Q: The target is the bifunctional protein PyrR from the Terrabacteria group: MNIIMDENAINRALTRMAHEIIERNNGLNRVILLGIETRGATLAFRLANIIESIEKVKVPVASLDVSYWRDDVDVKQQAMRLPLSVQDRIVVLVDDVLFKGRTVRAAMDGIVYNGRPGAIQLATLVDRGHREFPIRADFVGKNIPTALSETVKVHLVENDNEECVILSK

The starting nanobody, numbered sequentially along its chain, is: QVQLVESGGGLVQAGGSLRLSCAASGSISSFNLMGWYRQAPGKQRDFLAVITRLGGTLYADSVKGRFTISRDNAKNTAYLQMNSLKVEDTAVYYCAADDDIYFDFKYWGQGTQVTVSS

The two are predicted to dock like this:
Amino acid sequence: MNIIMDENAINRALTRMAHEIIERNNGLNRVILLGIETRGATLAFRLANIIESIEKVKVPVASLDVSYWRDDVDVKQQAMRLPLSVQDRIVVLVDDVLFKGRTVRAAMDGIVYNGRPGAIQLATLVDRGHREFPIRADFVGKNIPTALSETVKVHLVENDNEECVILSK
Amino acid sequence: QVQLVESGGGLVQAGGSLRLSCAASGSISSFNLMGWYRQAPGKQRDFLAVITRLGGTLYADSVKGRFTISRDNAKNTAYLQMNSLKVEDTAVYYCAADDDIYFDFKYWGQGTQVTVSS
């Protein structure tokens, strides 16, 4: 078990990503953050808090439960409702680890089920590389090329009572 | 200099409701985050909810839909509305606050007991 990001590294990564989101979009007009439950929702909240502190603007935040897609079977459009409109919005989809892209693809289906966004951008704390789909993160905390046998886990105080990113072989 | 004092705890029957309050004194107008945690006997302190200065919220999965966090910045007070209480909600409830943008609460209250009877 190897700690590859400590608390300070996570905080610095999220702060940098928050600045990048603001700069990429020329401000926050139409920006919403959508976190993939569970840890992506925590990270989306943290990003929104950092952005609020920088810009003094509340950015809308919601979460999406992708558990209906866990089995990698063709997922039906079950209750993918969002508590806010995605129509013509810049949706910044937030996840903790980008691996093969299956979860992100499912989340994108959920977004378009709820409306026609103006754009979808992807933020991830960790990018492992090994994608099965042509999906690239727009905002990356740390690129960590890993072997397929390795596991990356993100621990956040809210969910895990720990604050770190761990690589296991 | 900063003090957080919880109130509103007590004994309640399962299915009931309680509203906790956390009054802060000192320079609370600088708090970015106010939140609630709880600790049952023999267990680790568990995160419940957090709210930003402008009203953004995050909830633990175990209380989502049952608990609602709010704050009144003019009164320097955070609230936790707890509905549909269960015996497993029995714990000491702690208020926490932070004046930094990072998720690392510096200030903690002494706690208030909530006991849910069957």

All structures and binding outcomes here are predictions, not measurements.

In the binder's CDR2, T52 rests against target F45 and N49 and hydrogen-bonds to E52. What does T52V do?

A: The mutant is predicted to bind worse, so the starting design remains the current lead. Its position on the target is uncertain. Valine has threonine's shape but no hydroxyl, which suggests that the bond to target E52 matters.

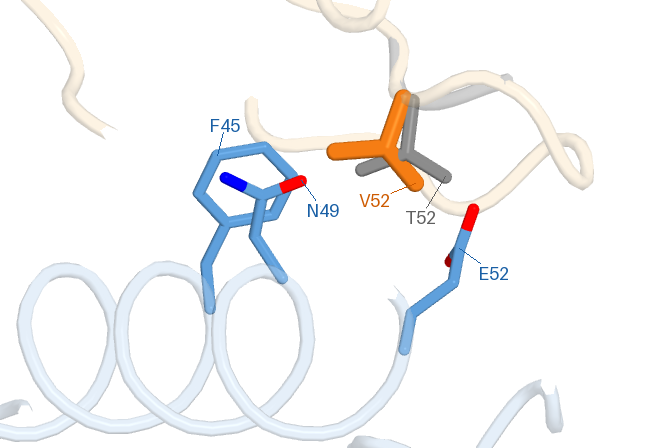
T52V overlaid on the earlier pose, with the old side chain gray, the new one orange, and target F45, N49 and E52 blue. In every panel, a dashed line is a polar contact in that particular model; some don't hold up in repeat predictions, and the text doesn't count them.

Q: Binder G56, also in CDR2, only grazes target F45 and K58. How does G56T fare?

A: It comes out far ahead in the prediction and becomes the current lead. Threonine lies against target F45 and V61 and hydrogen-bonds to E52, which binder T52 now also packs against. The side chain probably fills space that glycine leaves empty.

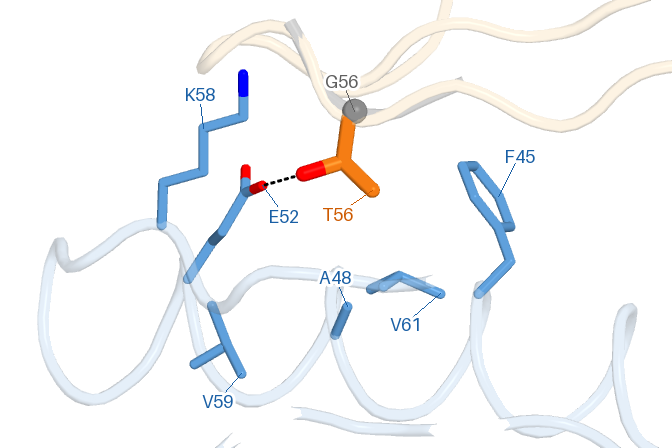
G56T with target F45, E52 and V61.

Q: In CDR3, binder I101 touches target S53, and its backbone hydrogen-bonds to N49. What about I101P?

A: Predicted binding is greatly reduced, and no reliable pose emerges. Proline restricts the backbone and has no amide hydrogen, so it may disrupt the loop's approach to target N49.

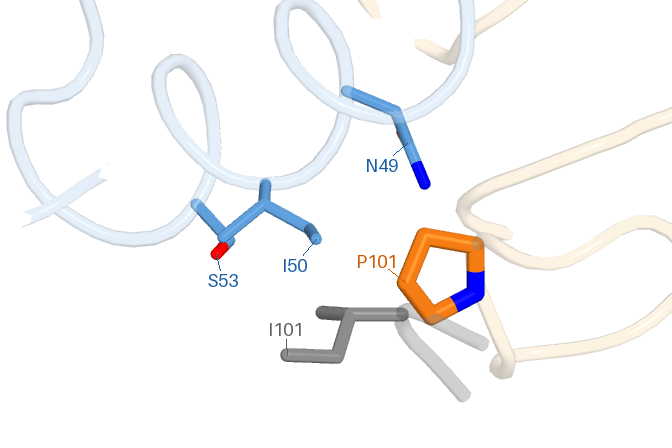
I101P overlaid on the earlier pose, beside target N49, I50 and S53.

Q: And I101H, replacing that same isoleucine by target N49 and S53?

A: It is predicted to bind far worse. Histidine finds no consistent partner and the binder shifts, losing the bond from its T56 to target E52 and the contact of its Y102 with target N11. The polar ring may fit poorly in isoleucine's place.

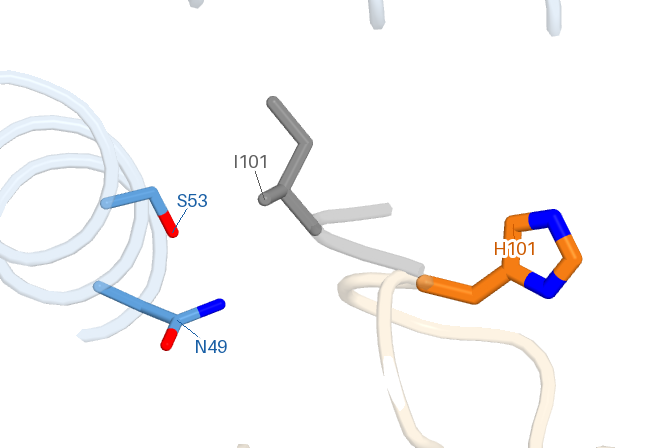
I101H with target N49 and S53.

Q: What happens with I101N at the same spot?

A: This mutant falls far behind in the prediction. Asparagine makes no lasting target contact. Binder Y102 moves from target N11 to R46, and binder F103 leaves target F45 and E158 for E163. Together, these substitutions suggest that isoleucine helps hold CDR3 in shape.

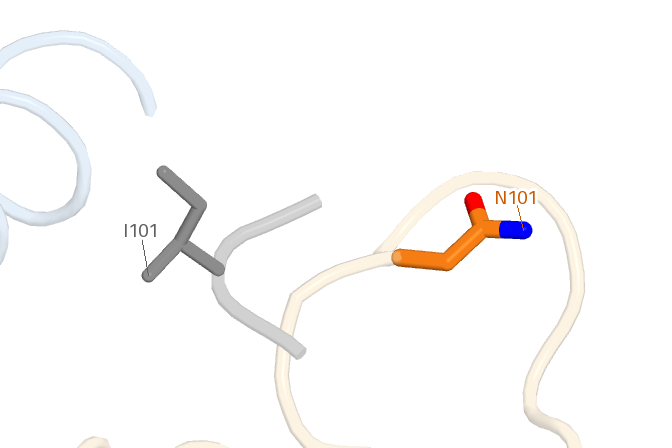
I101N, with the old binder overlaid on the new pose and no target residue near enough to draw.

Q: The current lead's T56 touches target F45 and V61 and bonds to E52. What does T56I do?

A: Predicted binding is essentially unchanged, so threonine stays. Isoleucine meets target F45, A48 and K58. Target E52 loses its packing with binder T52 but gains a hydrogen bond from the backbone of binder R53. The new contacts may offset the missing hydroxyl.

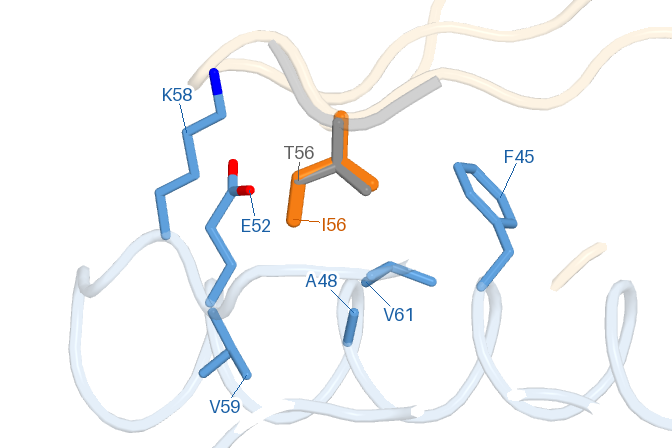
T56I with target F45, A48, E52 and K58.

Q: Binder T52 sits among target F45, N49 and E52, bonded to the glutamate. How about T52H?

A: The change is expected to reduce affinity sharply, and the binder cannot be placed with confidence. Histidine can form hydrogen bonds but is probably too bulky here. Taken with valine, this points to a need for something both small and polar.

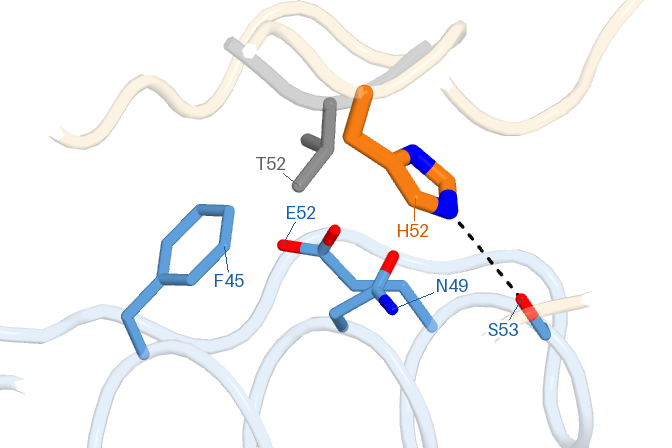
T52H with target F45, N49, E52 and S53.

Q: V50, in the binder's CDR2, leans on target F45. What comes of V50T?

A: It is predicted to bind much worse, with no dependable pose. The shape hardly differs, so the likely cost is putting a hydroxyl where a methyl suits the nonpolar ring.

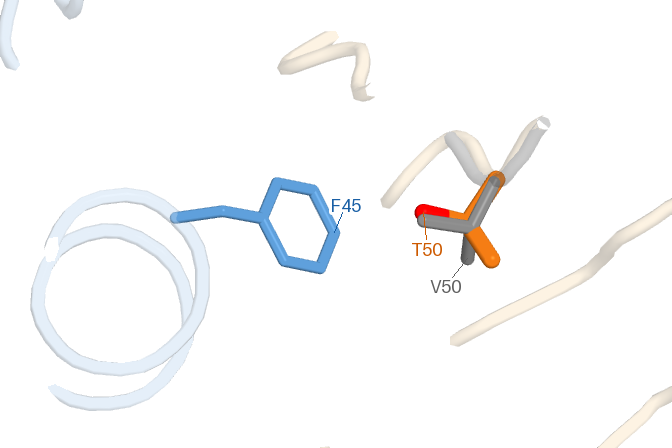
V50T overlaid on the earlier pose, next to target F45.

Q: Binder D104 in CDR3 lies near target E7, another negative charge. What does D104T do?

A: Predicted binding is improved, and the change joins G56T in the current lead. Threonine hydrogen-bonds to target E7, and the backbone of binder L54 gains a bond to target K58. Replacing charge repulsion with a neutral hydrogen-bonding group plausibly explains the gain.

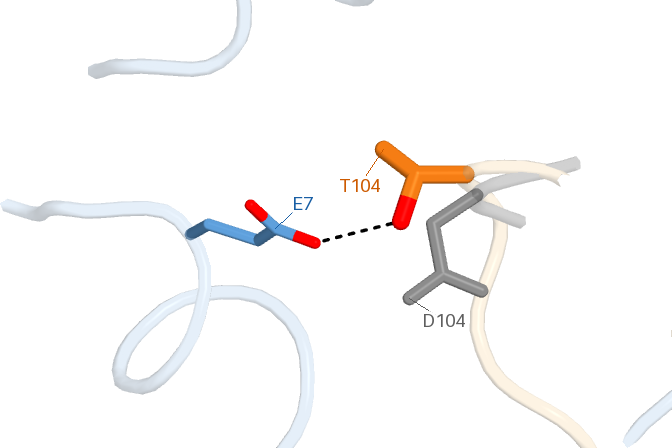
D104T with target E7.

Q: In this lead, binder F103 contacts target R46 and I50. And F103P?

A: It is predicted to strengthen binding and is carried forward too. Proline sits against target R46 and V157, while D46 in the binder's framework gains a hydrogen bond to target N161. Proline's rigidity may steady a useful bend in CDR3.

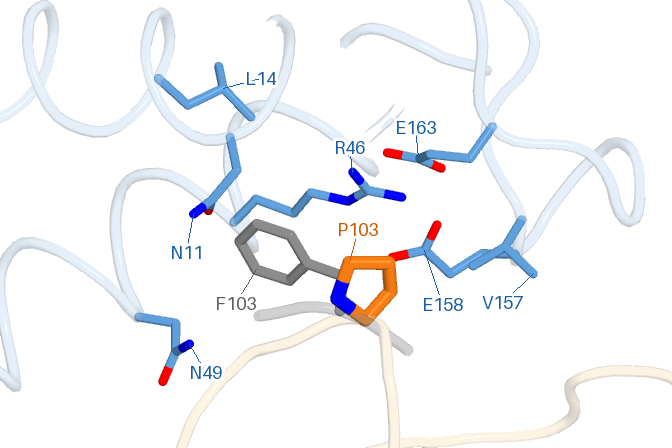
F103P with target R46, V157 and E158.

Q: Binder L54 in CDR2 reaches target E52, V57 and K58. How does L54V compare?

A: It comes out far behind in the prediction. Valine touches only target E52. Binder D46 loses its bond to target N161, and binder T52 its packing against E52. New CDR3 contacts with target N49, T15 and E158 do not compensate, so leucine's longer reach seems important.

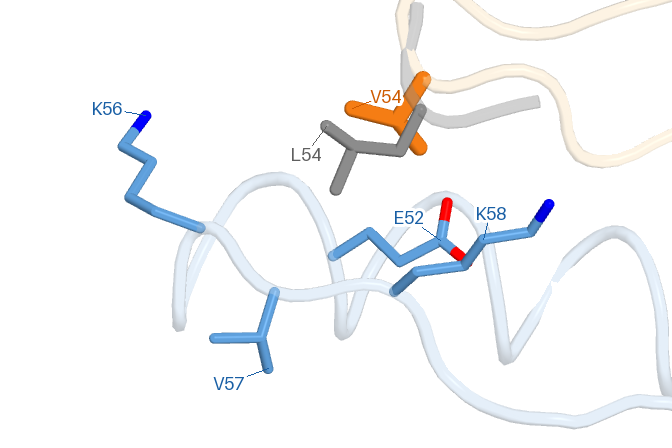
L54V with target E52, V57 and K58.

Q: Binder T56 now rests on target F45 and bonds to E52. What about T56H?

A: Predicted binding is much reduced. Histidine touches target F45, A48, K58, P60 and V61 and bonds to the backbone of V59. However, threonine's bond to target E52 goes, as do binder T52's packing there and the bond from binder D46 to target N161. The ring may disturb the surrounding fit despite its broad contact.

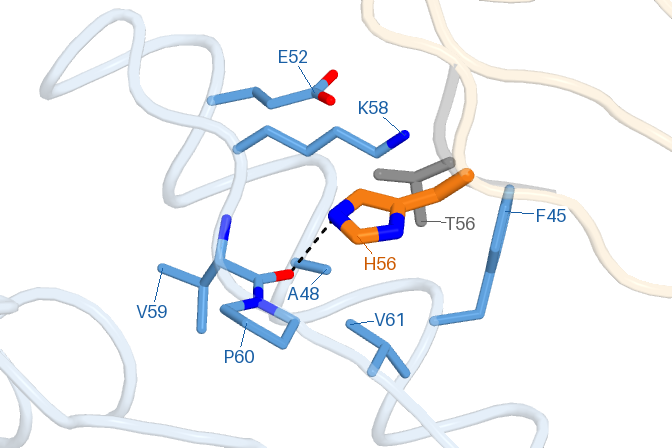
T56H with target F45, E52, V59, P60 and V61.

Q: What if that threonine, by target F45 and E52, undergoes T56V instead?

A: The mutant comes out about level in the prediction and is not kept. Valine contacts target F45, K58 and V61, and the backbones of binder R53 and L54 bond to target E52. The hydroxyl appears replaceable here.

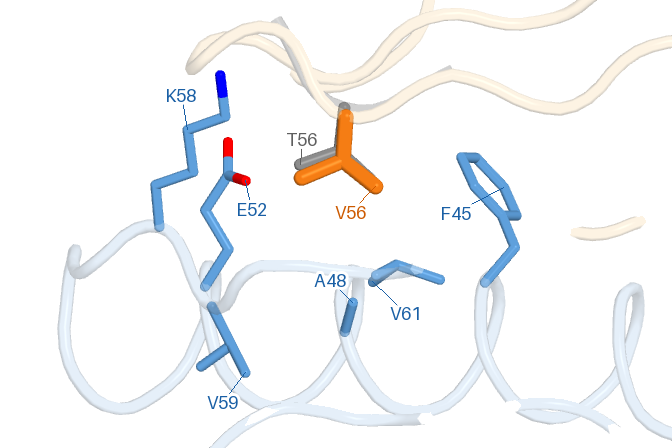
T56V with target F45, E52, K58 and V61.

Q: And T56L, from the same starting contacts?

A: Expected affinity is about the same, so the current lead stands. Leucine nestles against target F45, A48 and V61, and the backbone of binder L54 bonds to target E52. Binder D61 also no longer sits near the like-charged target E37. The site seems to accept a longer aliphatic chain without rewarding it.

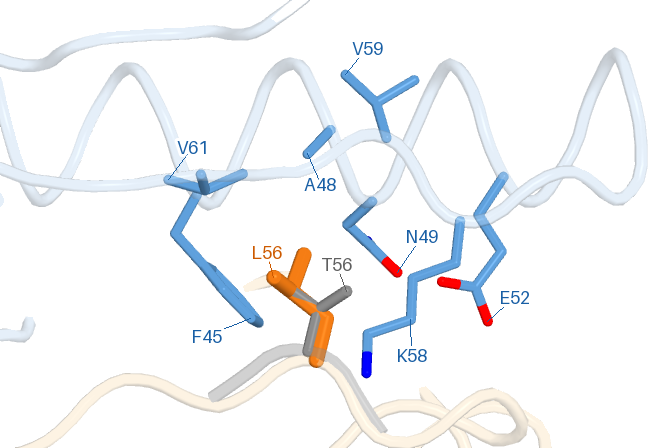
T56L with target F45, A48, E52 and V61.

Q: How does T56I do at this F45 and E52 patch of the target, now that the binder carries D104T and F103P?

A: Predicted binding is again unchanged, and threonine is retained. Isoleucine touches target F45, A48, K58 and V61, while the backbones of binder R53 and L54 bond to target E52. The benefit over glycine probably comes largely from filling the space.

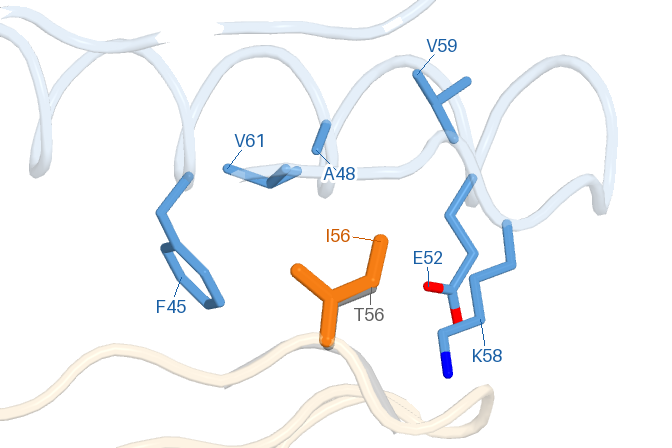
T56I with target F45, A48, K58 and V61.

Q: Binder Y102 in CDR3 now lies against target F45, R46 and E158, hydrogen-bonding to E158. What does Y102R do?

A: It is predicted to bind about as well, and tyrosine stays. Arginine contacts target N11 instead, binder I101 picks up target I50, and binder D46 loses its bond to target N161. The contacts do not explain why giving up tyrosine costs so little.

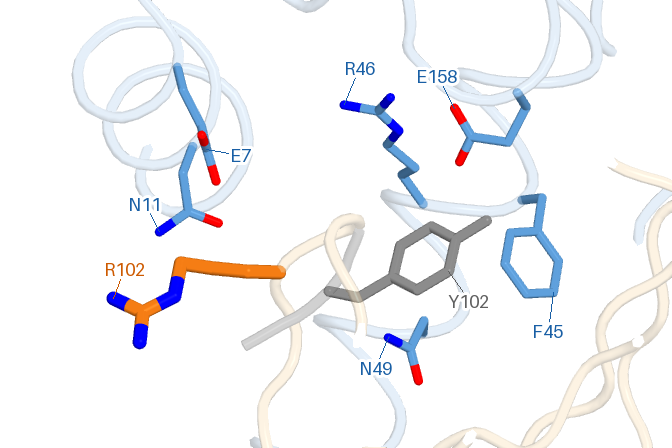
Y102R with target N11, F45, R46 and E158.

Q: In CDR1, binder L33 currently touches target N49. What about L33W?

A: The change is predicted to weaken binding. Tryptophan only brushes target N49. Binder I101 and Y102 gain hydrogen bonds to target N49 and T15, respectively, but binder Q44 and D46 lose theirs to target N161, and binder T52 stops packing against target E52. The large ring may nudge the binder out of place.

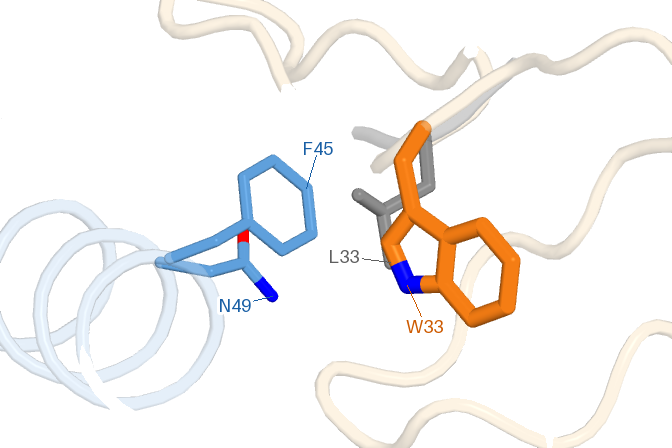
L33W with target F45 and N49.

Q: Which design is best overall?

A: The one carrying G56T, F103P and D104T, which is predicted to bind far better than the start, with a confidently modelled interface.

Its sequence is: QVQLVESGGGLVQAGGSLRLSCAASGSISSFNLMGWYRQAPGKQRDFLAVITRLGTTLYADSVKGRFTISRDNAKNTAYLQMNSLKVEDTAVYYCAADDDIYPTFKYWGQGTQVTVSS

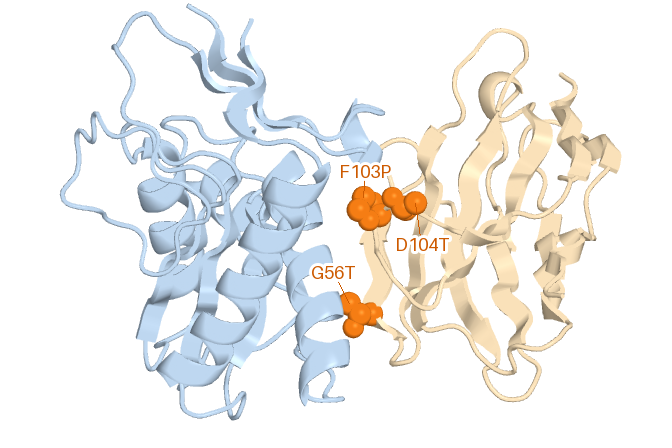
The final complex, with the target pale blue, the binder pale orange and the changed side chains as orange spheres.

Q: What does this target want from a binder?

A: The predictions favor a CDR2 fitted closely around target F45 and E52. In the binder, that means nonpolar V50, small hydrogen-bonding T52, L54 long enough to reach target V57 and K58, and threonine or an aliphatic residue at 56. In CDR3 they favor proline at 103, neutral threonine at 104 facing target E7, and isoleucine at 101, though it has no steady target contact in the final design. Position 102 accepts tyrosine or arginine.

Binder F47 and L58 against target E158, binder Q44 and D46 bonded to target N161, and the salt bridge from binder K64 to target E37 extend the modelled interface, but no mutant tests them.

The predictions argue against an acid beside target E7 and, in the binder, against tryptophan at 33, threonine at 50, valine at 52 or 54, histidine at 52 or 56, and proline, histidine or asparagine at 101.